The starting design was a 69-residue minibinder that laid two helices across a bacterial SCP2 domain-containing protein.

Target: MKINLADGAKEIGLAIMLQDLIVQNIEQHPHKLNDFKKLDMVIGLEVSDAAIKLTLEFSNCTLTIQPGIAGQPALNITADAATVMNLSNQKIKWGLPYYFDESGREIIKAMRSGRLRVTGMIRHFASLIRFSRVMSVH

Starting binder: DARRQRRRIIARFIRIFRRQKRRYMRNIIEHFRSHGGPGPDDIRRLIRIYKRFMKSFMRFMKEVYDALA

A model of the two together, with the target as the first chain:
């Protein structure tokens, strides 16, 4: 597993935090390395209240984080900052995100209110689930 | 007003951080129970990883706070 911060990303707190979060999650849950390895796609991430845009490129057991939205991401996630962080608290049950605890209900509220939008979710559902597991501290 | 909005954002971040910390500490305890207790290098590594994440989380929170100023 290798995580690269491209030029300009090293100055973006969100990019550094995502790197540290994913390292922490895989150190605590080594089986998540399989999810990381199976991610082979480009994910766009927009944080609406901080005007931050990142491109997360997963390929060949490597994540590269770039400033801005580059290329044509297969998944695009738009959310406020707190909702992005709350994805890390999402429980995983039977390999799937769990929505019936406090953190899960907050995610459902965010989707209903439009504070969380995910495009490409249906076409790339398996990859979204893998990404969710990698982001989660559970 | 802007002061109330910032206070709400900080409160949300702190709540989310506390949940993460609680889960992370639980994970450490479960790991050591499964492996017969910690070695010194294991403890130092896990603390270092968590401190790095905590620092970058606070940096991100500051970015959001500054963007709303």
């Amino acid at each position: 597993m290798k995580i690269n911060l491209a030029d300009g990303a090293k100055e973006i707190g969100l990019a550094i935090m995502l790197q540290d979060l994913i390292v922490q999650n895989i150190e605590q849950h080594p089986h998540k390395l399989n999810d990381f390895k199976k991610l082979d796609m480009v994910i766009g991430l927009e944080v609406s209240d901080a005007a931050i845009k990142l491109t997360l490129e997963f390929s060949n057991c490597t994540l590269t984080i770039q400033p801005g939205i580059a290329g044509q991401p297969a998944l695009n996630i738009t959310a406020d900052a707190a909702t992005v962080m709350n994805l890390s608290n999402q429980k995983i049950k039977w390999g799937l995100p769990y929505y019936f605890d406090e953190s899960g209900r907050e995610i459902i509220k965010a989707m209903r209110s439009g504070r969380l939008r995910v495009t490409g979710m249906i076409r790339h559902f398996a990859s979204l689930i893998r990404f969710s597991r990698v982001m989660s501290v559970h | 007003d802007a002061r109330r909005q910032r206070r709400r954002i900080i409160a949300r971040f702190i709540r989310i951080f506390r949940r993460q910390k609680r889960r992370y500490m639980r994970n450490i305890i479960e790991h050591f129970r499964s492996h017969g207790g910690p070695g010194p290098d294991d403890i130092r590594r896990l603390i270092r990883i968590y401190k790095r994440f905590m620092k970058s989380f606070m940096r991100f929170m500051k970015e959001v706070y500054d963007a709303l100023a």

The first helix ran along target residues Asp80 to Asn89 and reached Gln28 and Val137. The second lay against the target helix carrying Gly13, Met17 and Asp20. Every structure and outcome here was a model's prediction, with nothing measured experimentally. Each trial made one replacement in the incumbent, the best design so far. Replaced residues are the binder's, and their contact partners the target's.

## Trial 1: Glu63

The binder bearing isoleucine in place of Glu63 was predicted to stick far worse than the start. On the second helix, glutamate had hydrogen-bonded to the target backbone at Gly13 and Leu14. Isoleucine's side chain cannot do that, which may explain why no reliable pose emerged.

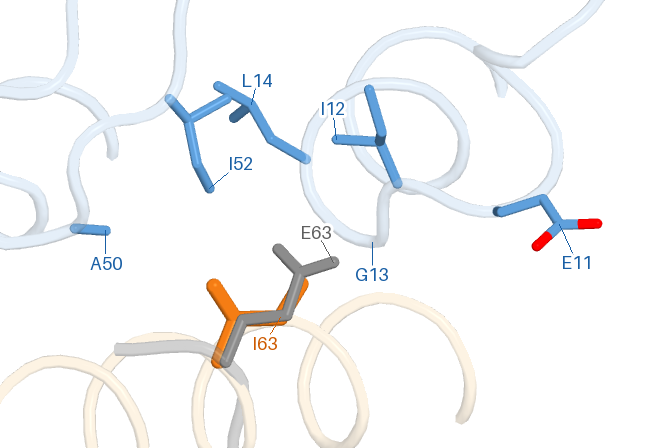
Isoleucine (orange) in place of Glu63 (gray), overlaid on the earlier pose near target Gly13 and Leu14 (blue). These views use one predicted model apiece and draw its polar contacts as dashes; only those that persist from model to model count as bonds in the text.

## Trial 2: Val64

Checked computationally, glutamine in place of Val64 looked like a major downgrade. Valine had rested against target Ala81, and the variant could not be placed with confidence. A longer, polar side chain probably suited this small nonpolar patch poorly.

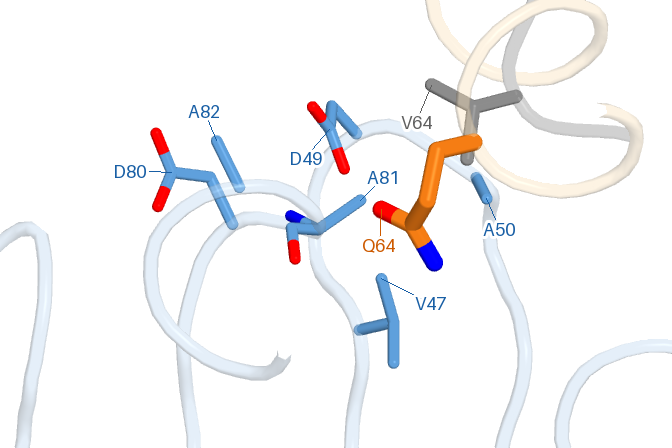
Glutamine in place of Val64, overlaid on the earlier pose near target Ala50 and Ala81.

## Trial 3: Gln20

With leucine in place of Gln20, on the first helix, the modelled hold loosened. Hydrogen bonds to target Ser88 and Asn89 gave way to packing against those residues and Val137. Binder Arg59 also lost its bond to the target backbone at Glu11.

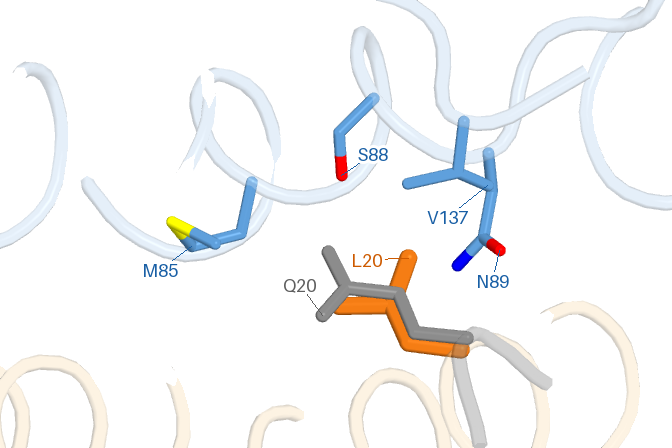
Leucine in place of Gln20, beside target Ser88, Asn89 and Val137.

## Trial 4: Ile16

For asparagine in place of Ile16, predicted binding was sharply down. This first-helix isoleucine had covered target Ala82, Met85 and Asn86. The variant found no convincing pose, suggesting that the patch needed a hydrophobic partner.

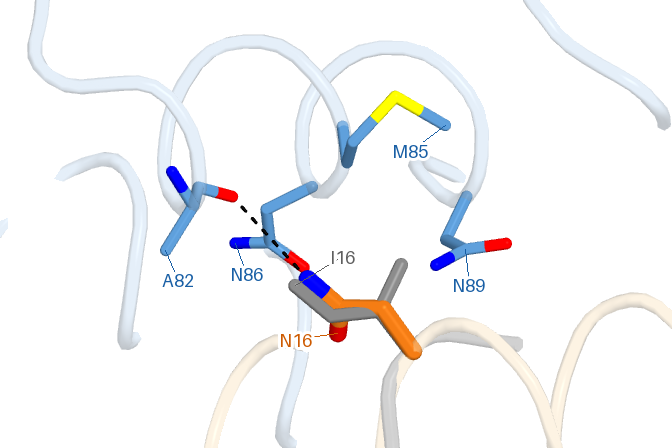
Asparagine in place of Ile16, beside target Ala82, Met85 and Asn86.

## Trial 5: Arg59

Introducing lysine in place of Arg59 left computed binding about the same. Lysine kept the positive charge and the second helix's packing against target Gly13 and Ile16, but touched Glu11 without arginine's hydrogen bond. That bond apparently mattered little, and the starting design remained the incumbent.

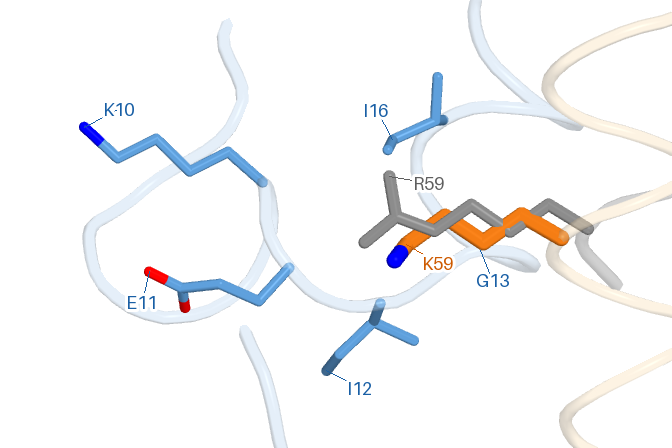
Lysine in place of Arg59, beside target Glu11, Gly13 and Ile16.

## Trial 6: Ser56

The binder bearing methionine in place of Ser56 was predicted to stick far worse. Midway along the second helix, serine had fitted against target Ile16 and Met17 while hydrogen-bonding to Asp20. No dependable pose survived, perhaps because methionine added bulk and removed the hydroxyl.

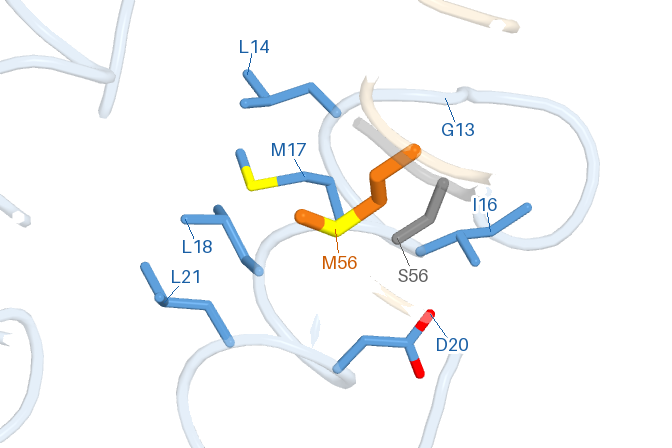
Methionine in place of Ser56, overlaid on the earlier pose near target Ile16, Met17 and Asp20.

## Trial 7: Asn27

In the calculation, leucine in place of Asn27 looked like a severe downgrade. The first-helix amide had lain against target Gln28 and hydrogen-bonded to His29 and the Val137 backbone. Leucine is similar in size, so the lack of a settled pose pointed to lost polar chemistry.

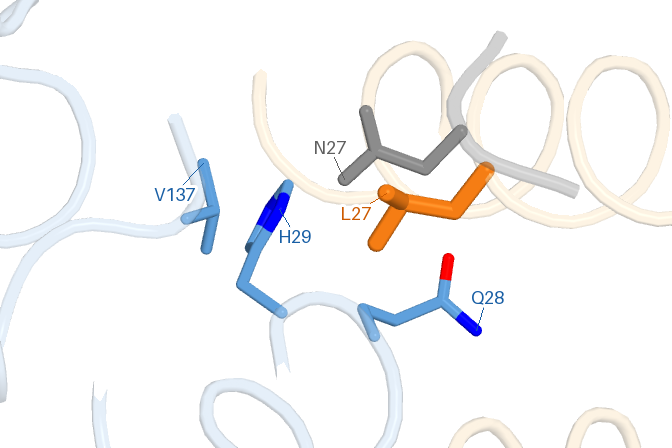
Leucine in place of Asn27, overlaid on the earlier pose near target Gln28, His29 and Val137.

## Trial 8: His31

With glutamine in place of His31, the predicted hold tightened. Histidine, late in the first helix, had made no consistent contact. Glutamine hydrogen-bonded to the backbone of target Gln28, and binder Tyr24's backbone gained a bond to the same residue. The flexible amide plausibly reached where the ring could not. This became the incumbent.

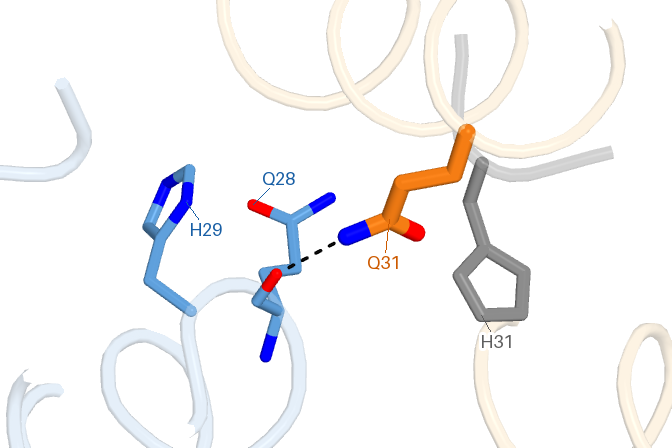
Glutamine in place of His31, beside target Gln28 and His29.

## Trial 9: Ser56

For lysine in place of Ser56, computed binding was steeply down. Lysine might have paired with serine's partner, target Asp20, yet no trustworthy pose formed. Together with methionine's result, this suggested too little room for a long side chain.

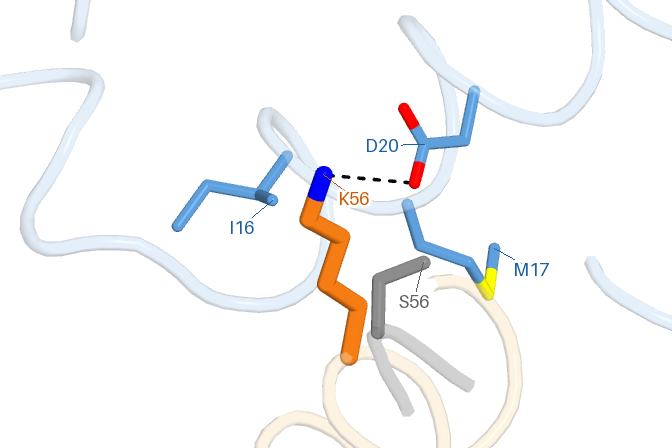
Lysine in place of Ser56, beside target Ile16, Met17 and Asp20.

## Trial 10: Arg12

Introducing tyrosine in place of Arg12 greatly lowered predicted binding. Arginine had formed a salt bridge with target Asp80, despite the like charge of Arg115 nearby. Tyrosine bonded to target Asn86 instead, while its first-helix neighbours Phe13 and Ile16 both lost contact with target Ala82. The new bond seemed poor compensation.

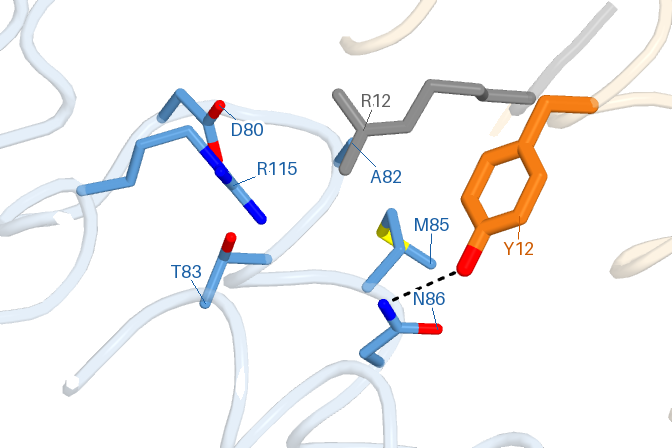
Tyrosine in place of Arg12, beside target Asp80, Asn86 and Arg115.

## Trial 11: Arg59

The binder bearing lysine in place of Arg59, now alongside its Gln31, was predicted to stick about as well as the incumbent. Again the bond to target Glu11 disappeared while packing against Gly13 and Ile16 persisted. Arginine was retained.

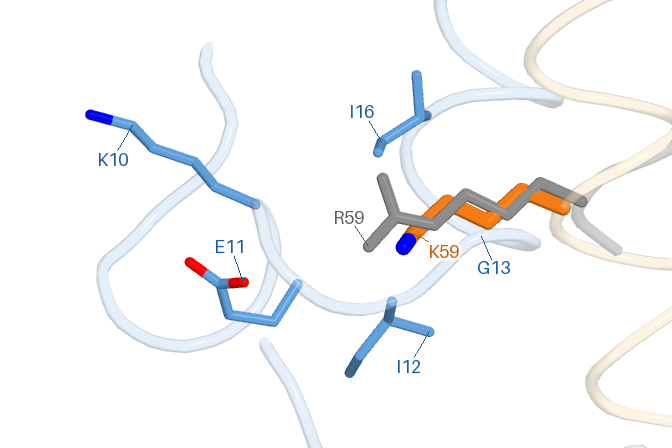
Lysine in place of Arg59, beside target Glu11, Gly13 and Ile16.

## Trial 12: Arg23

As modelled, tyrosine in place of Arg23 looked like a downgrade. Both touched target Val137 and His138, but binder Gln20 lost its backbone bond to target Asn89, and binder Tyr24 and Asn27 lost contacts with target Gln28. The ring may have unsettled this stretch of the first helix.

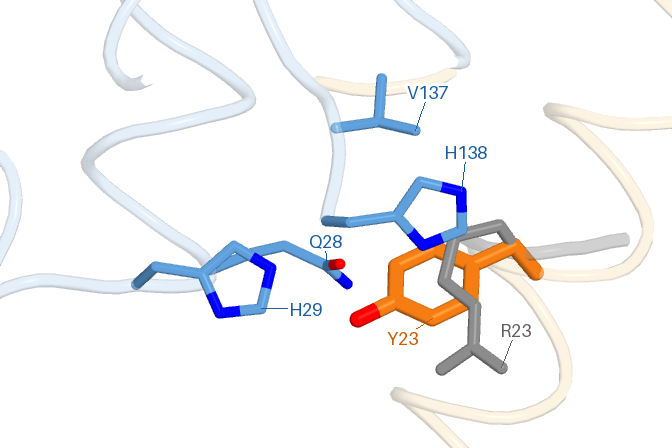
Tyrosine in place of Arg23, beside target Gln28, Val137 and His138.

## Trial 13: Arg19

With histidine in place of Arg19, the computed hold loosened. From the first helix, arginine had formed salt bridges with target Glu102 and Glu106 and hydrogen bonds with Asn86 and Ser103. Histidine touched Asn89 and bonded to His138 instead, probably being too short and too weakly charged for the acidic patch.

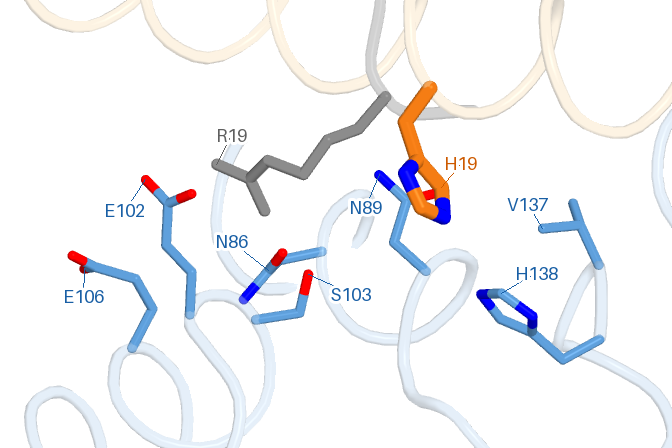
Histidine in place of Arg19, beside target Glu102, Glu106 and His138.

## Trial 14: Phe13

For arginine in place of Phe13, predicted binding fell a long way. The ring had leaned on target Ala81 and Ala82, whose methyl groups offer nothing to a charge. That mismatch may be why the variant's placement was uncertain.

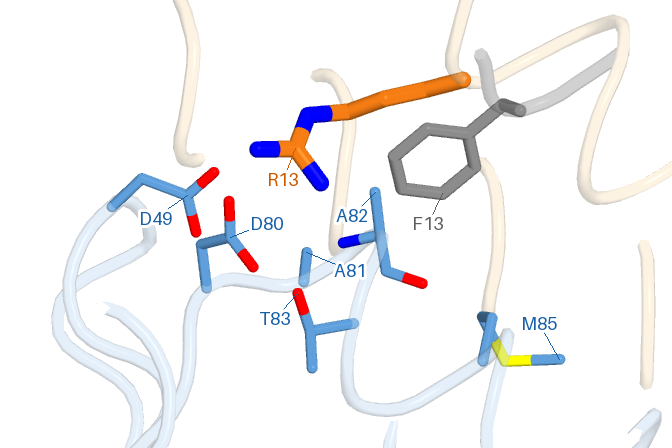
Arginine in place of Phe13, overlaid on the earlier pose near target Ala81 and Ala82.

## Trial 15: Glu63

Introducing glutamine in place of Glu63 raised predicted binding. Its backbone partners on the target shifted from Gly13 and Leu14 to Glu11 and Gly13, and it touched Ile52. An amide can donate as well as accept hydrogen bonds, which probably helped here. Binder Phe17 gained packing against target Met17 and Met85, though binder Tyr24 let go of target Gln28. The replacement joined Gln31 in the incumbent.

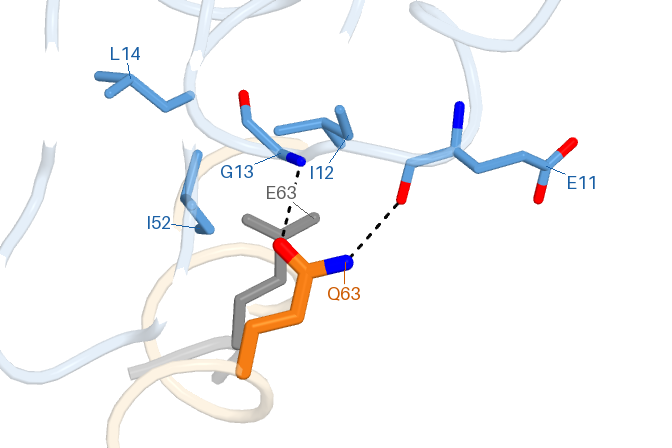
Glutamine in place of Glu63, beside target Glu11, Gly13 and Ile52.

## Trial 16: Leu46

Checked computationally, alanine in place of Leu46 looked like a large downgrade. No reliable pose emerged, although this second-helix leucine had no steady target partner. Interface contacts did not explain the result; leucine may have braced the binder's own fold.

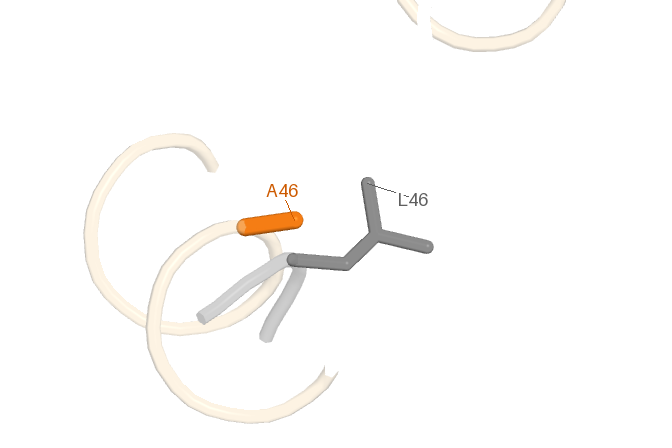
Alanine in place of Leu46, overlaid on the earlier pose, with no target residue close enough to draw.

## Trial 17: Phe13

With leucine in place of Phe13, the modelled hold tightened. Leucine kept the incumbent's contacts with target Ala81 and Met85 but gave up Ala82, as did binder Ile16. These losses hardly explained the gain, though a smaller hydrophobe may have fitted more comfortably. Leucine was carried forward with both glutamines.

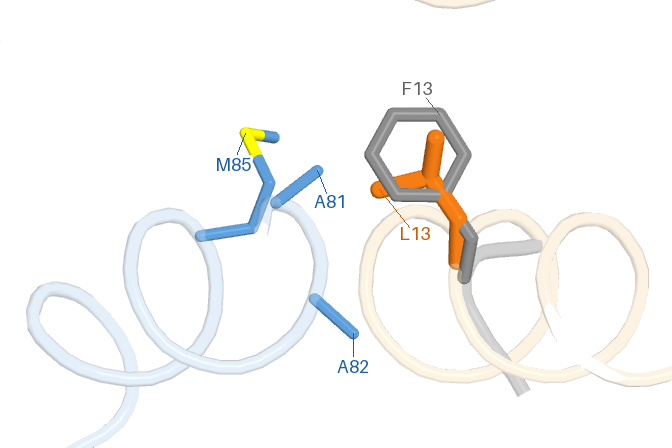
Leucine in place of Phe13, beside target Ala81, Ala82 and Met85.

## Trial 18: Ile16

For leucine in place of Ile16, computed binding was down. Leucine preserved packing against target Met85 and Asn86 and added Ala82. However, binder Arg12 lost its salt bridge to target Asp80, and binder Arg19 its bond to target Asn86. The different branching may have disturbed those neighbours.

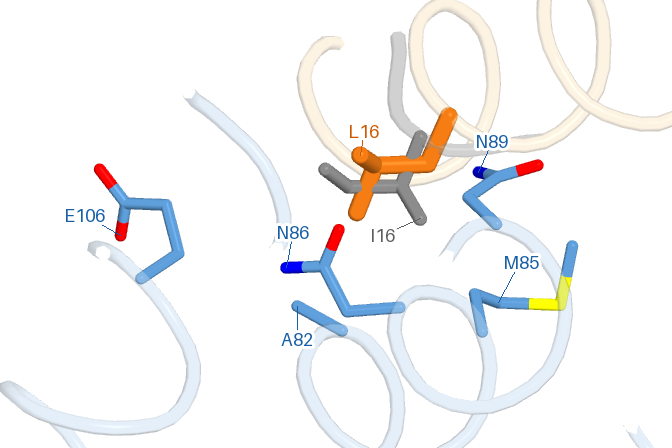
Leucine in place of Ile16, beside target Ala82, Met85 and Asn86.

## Trial 19: Gln20

Introducing alanine in place of Gln20 left predicted binding roughly intact. Contacts with target Leu21, Met85 and Ser88 vanished, but the binder's backbone bond to Asn89 remained. Leucine here had lost that bond in an earlier design, so it may have mattered more than the side chain's contacts. The incumbent stood.

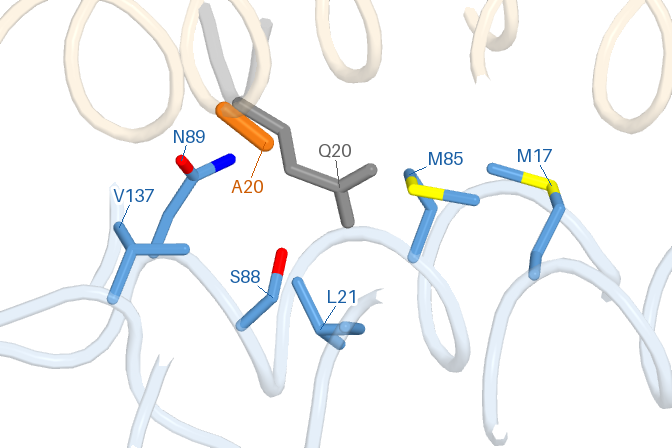
Alanine in place of Gln20, beside target Met85, Ser88 and Asn89.

## The resulting design

The best design carried leucine in place of Phe13 and glutamine in place of both His31 and Glu63. It was predicted to bind far better than the start, with a confidently modelled interface.

Final binder: DARRQRRRIIARLIRIFRRQKRRYMRNIIEQFRSHGGPGPDDIRRLIRIYKRFMKSFMRFMKQVYDALA

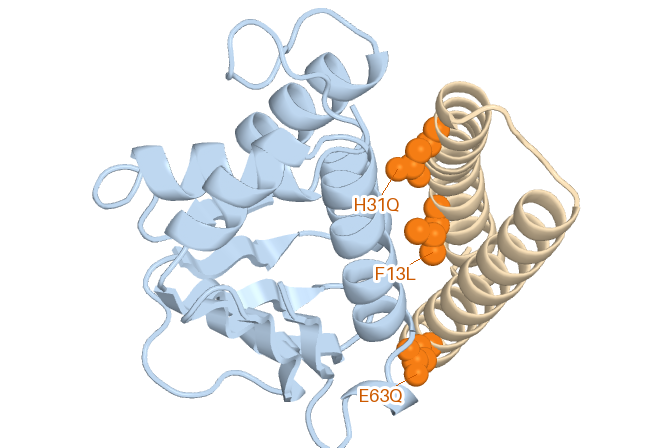
The final complex, with the target pale blue, the binder pale orange and the changed side chains as orange spheres.

The predictions favored a hydrophobic centre over target Met17, Ala81 and Met85, with leucine at binder position 13, isoleucine at 16 and valine at 64. Binder Phe17, Phe53, Phe57 and Phe60 also packed there, but went untested.

Around that centre, they favored binder Arg12 and Arg19 facing target carboxylates, Arg23 beside target His138, and amides at binder positions 27, 31 and 63 to hydrogen-bond with target backbone. Position 59 tolerated lysine, and position 20 alanine.

They argued against asparagine, glutamine or arginine where tried in the hydrophobic centre, long side chains at 56, rings replacing the first helix's interface arginines, branched hydrophobes at 20, 27 or 63, and trimming Leu46, even though it made no steady contact with the target.